Scientist: A phenylalanine on one of the target's helices stands out at this site, an aromatic ring with lysines nearby. The target is a DUF3052 domain-containing protein from Aquimarina, possibly just one domain of it.

Target sequence: MEASKIFKKLLVHKANRLLIYNAPDHYEAICHGISFDRQFTNAEKNVYDFIQIFAQKQEELEAVLPQIIPYATYDGLFWICYPKGTGNIKSNINRSTTWEAFSLINYKPVTQVAIDQTWTAMRGRPVDRVGK

The starting design is a 70-residue minibinder: HPMTEEDKLRRRFRILWIEFLEVMERMEERRRSGSASGSSTARDIAELLELYRKMMKVEARMERRRRRQQ

How do they fit together?

Colleague: All the structures and binding effects we discuss are computed predictions, not measurements. The binder's first helix lies across the site, with its I18 and L21 against that phenylalanine, F7. Its E22 pairs with target K8, and its E25 hydrogen-bonds to target A3 and S4.

Scientist: Take W17→F. The binder's tryptophan rests on target H32 and G33. Is the predicted effect on affinity positive, negative, or null?

Colleague: Null, so the starting design remains the running best. Phenylalanine keeps those contacts and also reaches target I34. A smaller aromatic ring seems to cover this patch adequately.

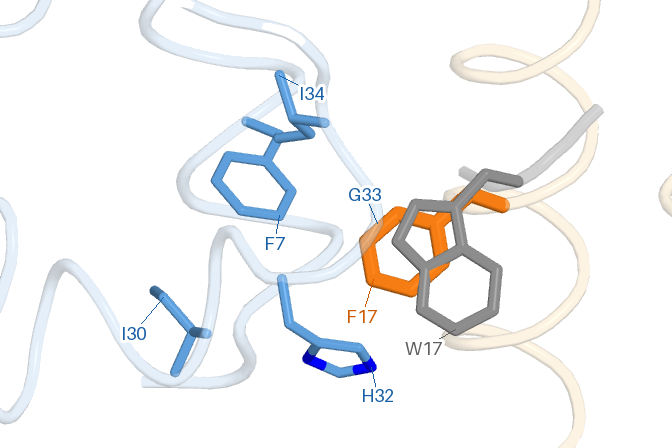
W17→F near target H32, G33 and I34, with the old side chain gray, the new one orange and target residues blue. Each close-up shows one of several predicted models, with close polar atoms joined by dashes; the description keeps to bonds found in a majority of the models.

Scientist: In R11→K, the binder's arginine only grazes the target from H13 to N16. Is this candidate predicted to bind more tightly than the running best?

Colleague: Yes, more tightly, and it becomes the running best. Lysine settles against target K14 and A15 and hydrogen-bonds to N16. The charge is unchanged, so the slimmer side chain probably just fits better.

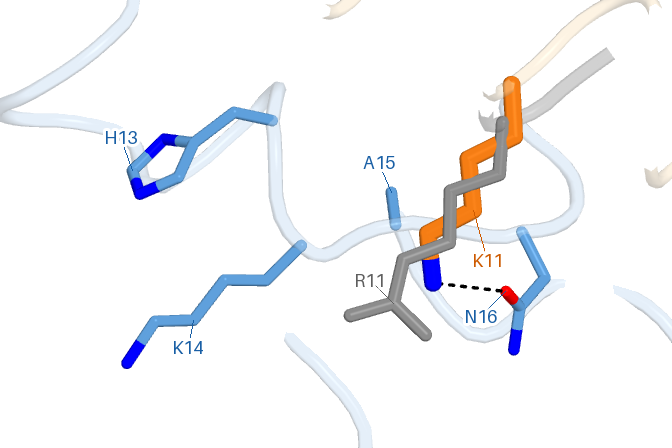
R11→K beside target H13, K14, A15 and N16.

Scientist: The binder's R10 leans on target S35, close to the like charge of target R17. If R10→E went in, would the modelled complex be more or less stable?

Colleague: About equally stable, so it isn't kept. Glutamate still lies against S35 and the like-charge pairing goes, but that brings no evident benefit.

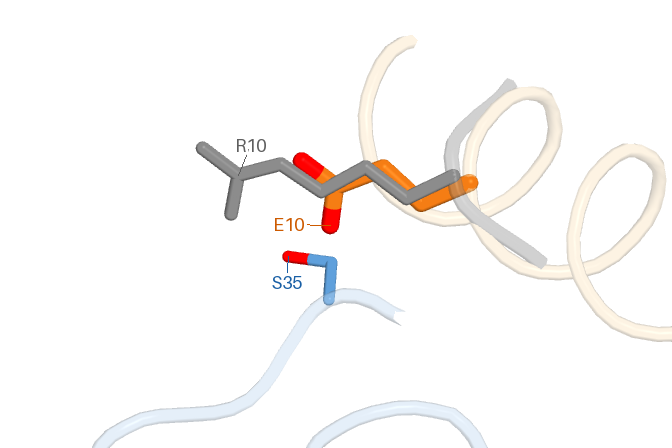
R10→E next to target S35.

Scientist: The binder's R14 hydrogen-bonds to the backbone of target V12 and A15, and lies against V12, L18 and I34. Does R14→I make the binder less effective in the predictions?

Colleague: Yes, less effective, and it is dropped. Isoleucine still touches V12 and I34 but loses L18 and the hydrogen bonds. Binder D7 shifts from target R17 to N16, while binder H1 and K11 also lose contacts. A short hydrocarbon apparently cannot replace a long arm with a polar tip.

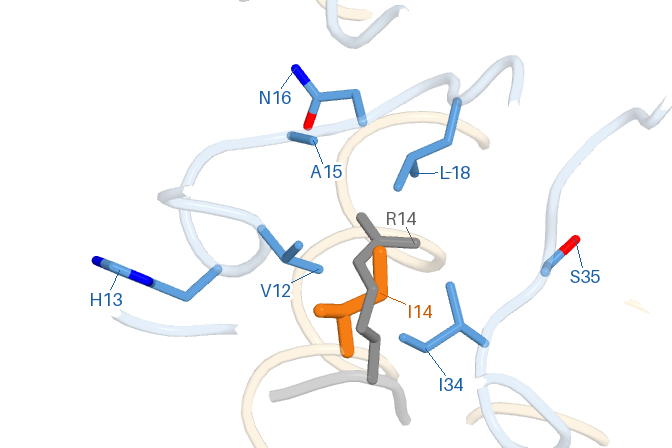
R14→I among target V12, A15, L18 and I34.

Scientist: Binder F13 just brushes target G33, and binder E22 forms a salt bridge with target K8. Explain what F13→V + E22→D does to predicted binding.

Colleague: It impairs binding, so neither mutation stays. Valine still brushes G33, and aspartate keeps the bridge while adding a hydrogen bond to target S4. However, binder W17 loses target H32. The smaller side chains may support the helix's position less well, but the blame can't be assigned to either.

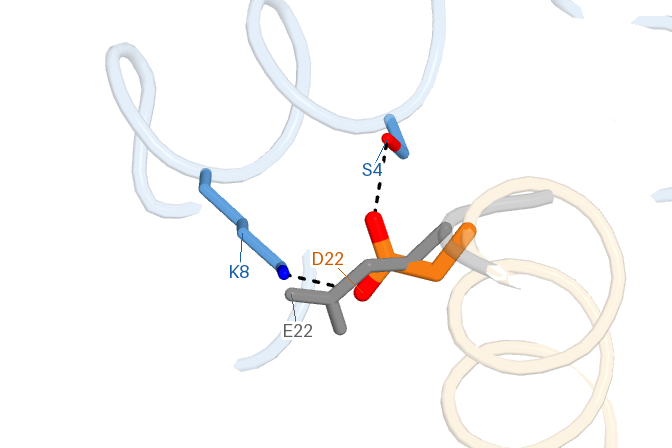
E22→D with target S4 and K8.

Scientist: What about R10→L + R14→K? Binder R10 sits on target S35 near R17, and binder R14 bonds to the backbone of target V12 and A15 while touching V12, L18 and I34. Which way does predicted affinity go?

Colleague: Down, and the running best stands. Leucine hardly reaches S35. Lysine keeps the backbone bonds and I34 but no longer packs against V12 or L18. Binder D7 also loses target R17, and binder K11 loses target A15. Charge and hydrogen bonds may not suffice at position 14, though the leucine could contribute to the loss.

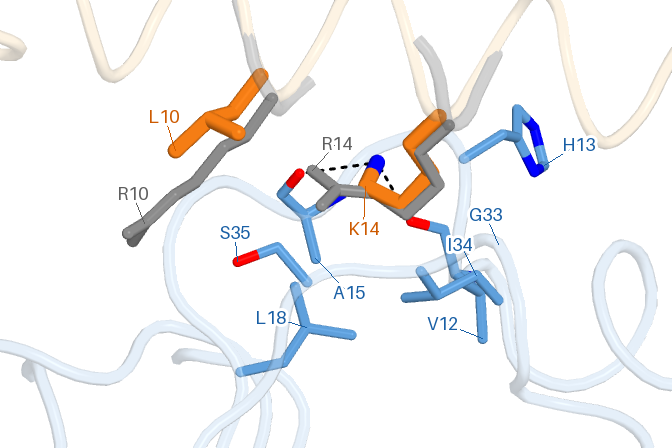
R10→L + R14→K near target V12, A15, L18, I34 and S35.

Scientist: M3, in the binder's opening loop, touches target N16. Is the M3→V candidate expected to bind more tightly?

Colleague: Yes, and it becomes the running best, with K11 carried along. Valine keeps the N16 contact, while binder K11 loses its hydrogen bond to that residue. The contacts don't explain the gain.

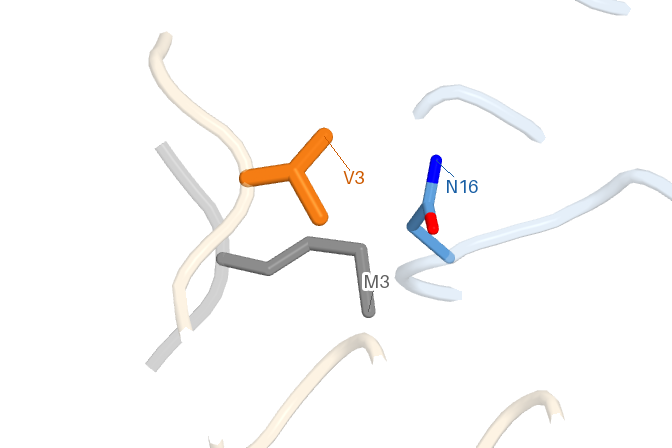
M3→V against target N16.

Scientist: Consider W17→F on this background, where the tryptophan still covers target H32 and G33. Would the predicted complex be more or less stable?

Colleague: About equally stable, so tryptophan stays. Phenylalanine again holds H32 and G33 and adds target I34, which suggests that either ring serves here.

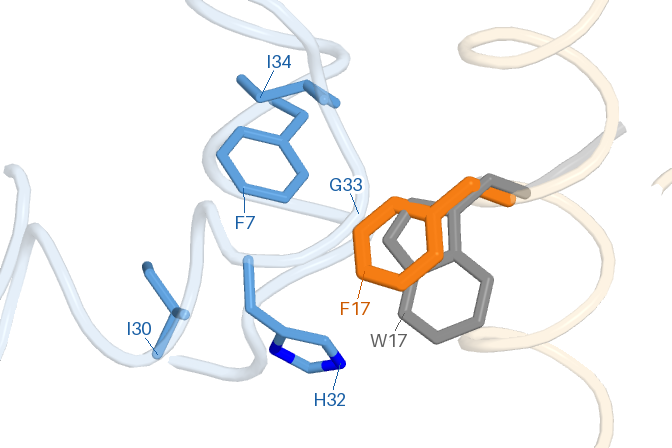
W17→F on the updated binder, near target H32, G33 and I34.

Scientist: V58, on the binder's second helix, has no lasting contact with the target. Is V58→T predicted to make the binder less effective?

Colleague: No, equally effective, and it isn't adopted. Threonine makes no steady contact either. It has much the same shape as valine, which probably limits any disturbance.

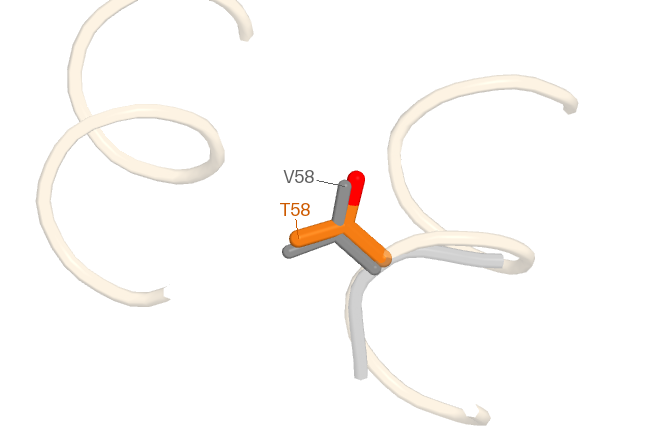
V58→T, with no target residue close enough to be drawn.

Scientist: The binder has its own S35, in a loop that doesn't consistently meet the target. Explain what S35→T does to computed binding.

Colleague: It leaves binding unchanged, and serine stays. Threonine doesn't engage the target either, so its extra methyl presumably has nothing there to act on.

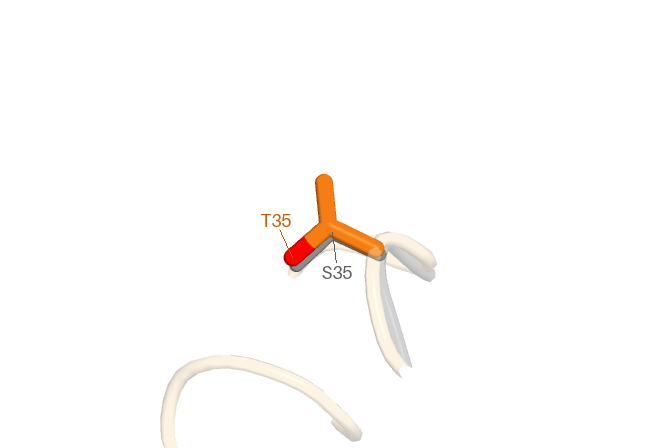
S35→T in the binder, with no target residue near enough to show.

Scientist: Binder R32 makes only glancing contact with target E2. Is the predicted effect of R32→A positive, negative, or null?

Colleague: Null, so the running best is unchanged. Alanine gives up that contact at no apparent cost. Despite the opposite charges, the arginine was probably too loosely engaged to matter.

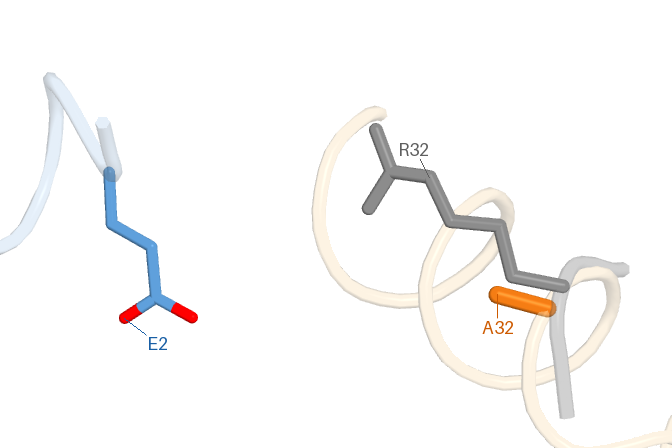
R32→A near target E2.

Scientist: Now R10→E + E29→R. Binder R10 lies on target S35 near R17. Binder E29, near target E2 in the starting design, has no steady contact at present. Does the model have this candidate binding more tightly than the running best?

Colleague: Yes, more tightly, and both mutations join V3 and K11 in the new running best. E10 hydrogen-bonds to target S35. R29 lies against target E2 and forms a salt bridge with it, though it also nears the positive target K5. Since R10→E was neutral earlier, the bridge is a plausible cause, but E29→R never appears alone and the two may cooperate.

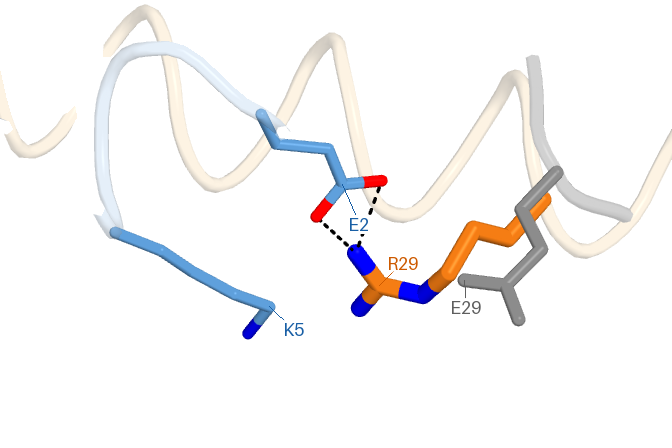
E29→R with target E2 and K5.

Scientist: Binder R14 now touches target V12 and I34 and bonds to the backbone of A15. With R14→V, would the modelled complex be more or less stable?

Colleague: Far less stable, and it is dropped. The prediction finds no reliable bound arrangement, so there are no new contacts to trust. Valine is short and has no side-chain donor, so it likely can neither span the gap nor bond to that backbone.

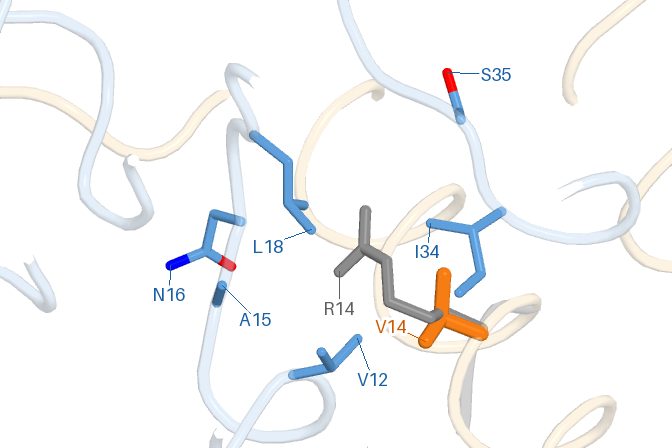
R14→V, in an uncertain placement, near target V12, A15 and I34.

Scientist: The binder's H1 hydrogen-bonds to target E44 and rests against E44 and N46. Is H1→R expected to make the binder less effective?

Colleague: No, equally effective, and histidine stays. Arginine loses E44 and only skims target K45 and N46. The end of the chain may be too mobile for those contacts to count for much.

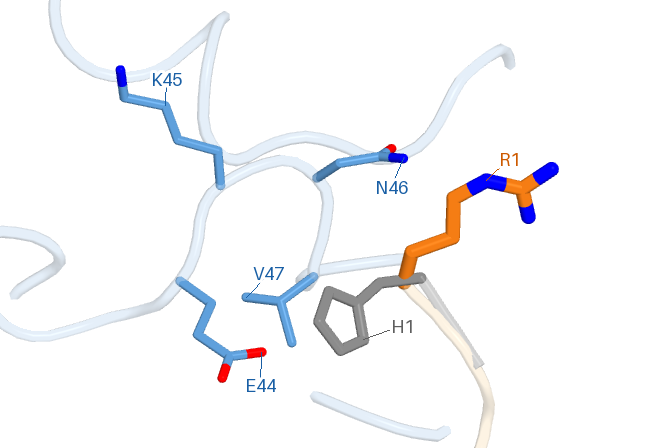
H1→R beside target E44, K45, N46 and V47.

Scientist: Explain what R14→N does to predicted binding, given the arginine's contacts with target V12, I34 and the A15 backbone.

Colleague: It impairs binding, so arginine stays. Asparagine keeps I34 and bonds to the backbone of target S35, but loses V12 and A15. Binder K11 and W17 pick up contacts, while binder D7 loses target R17. Taken with the other replacements, this suggests the site needs arginine's combination of reach, packing surface and hydrogen-bond donors.

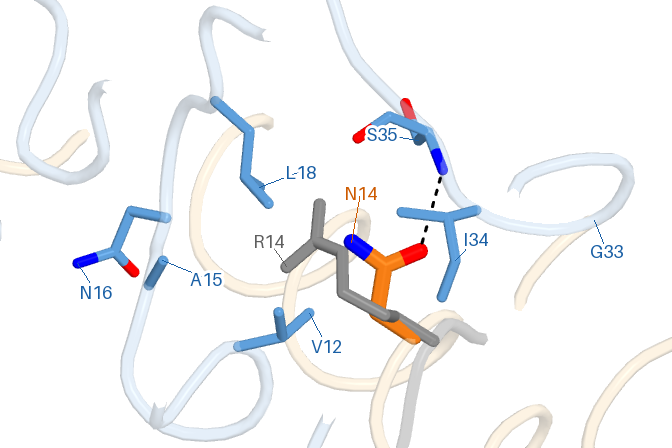
R14→N among target V12, A15, I34 and S35.

Scientist: In F13→M + L21→Y, binder F13 lightly touches target G33, and binder L21 sits against target F7. Is the predicted effect on affinity positive, negative, or null?

Colleague: Strongly negative, so neither is kept. Methionine has no steady target contact. Tyrosine stays on F7 and bonds to the backbone of target H32, while binder R14 and W17 gain bonds to the backbone of target S35 and G33. Those additions don't explain the loss. Tyrosine may crowd the space beside F7, or losing F13 may matter, as both candidates that replace it fare worse.

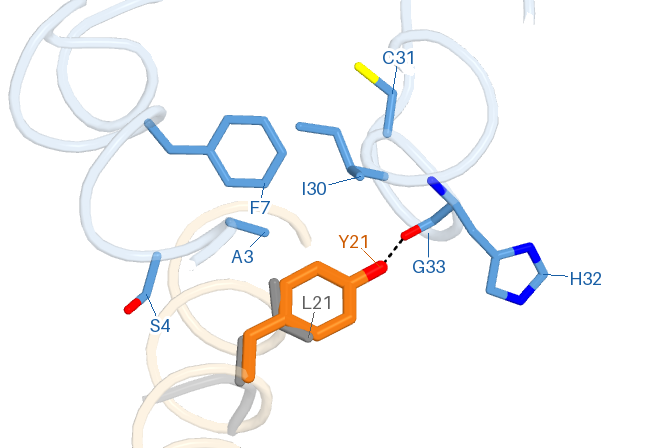
L21→Y near target F7, H32 and G33.

Scientist: Which design comes out best overall?

Colleague: The one carrying M3→V + R10→E + R11→K + E29→R. It is predicted to bind far better than the start, with a confidently modelled interface.

Final sequence: HPVTEEDKLEKRFRILWIEFLEVMERMERRRRSGSASGSSTARDIAELLELYRKMMKVEARMERRRRRQQ

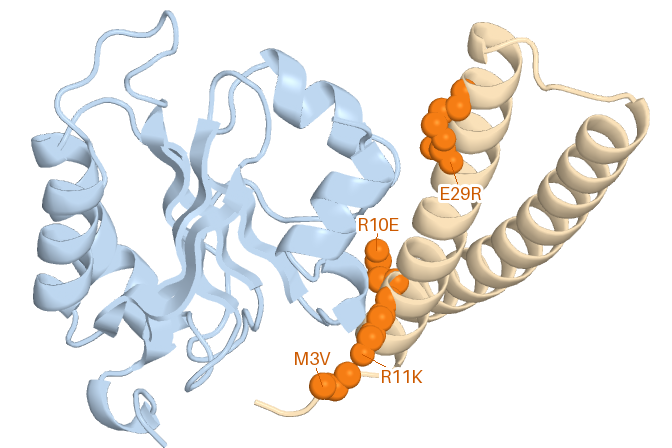
The whole final complex, with the target pale blue, the binder pale orange and the side chains that differ from the start as orange spheres.

Scientist: So what does this target want from a binder?

Colleague: The predictions favor a helix with arginine at 14, reaching the target's A15 backbone while lying against V12 and I34. They accept tryptophan or phenylalanine at 17, over target H32 and G33. The best design keeps aliphatic I18 and L21 on target F7, E22 paired with target K8, and E25 bonded to target A3 and S4, though none is varied alone.

Around that core, they favor lysine at 11 beside target K14, valine at 3 on target N16, and glutamate at 10 together with arginine at 29, facing target S35 and E2. The mutations at binder positions 1, 32, 35 and 58 make little difference.

They argue against shorter side chains at 14, and against the pairs F13→V + E22→D and F13→M + L21→Y. Both pairs add hydrogen bonds and still lose predicted affinity, so an extra bond alone is no reason to keep a mutation.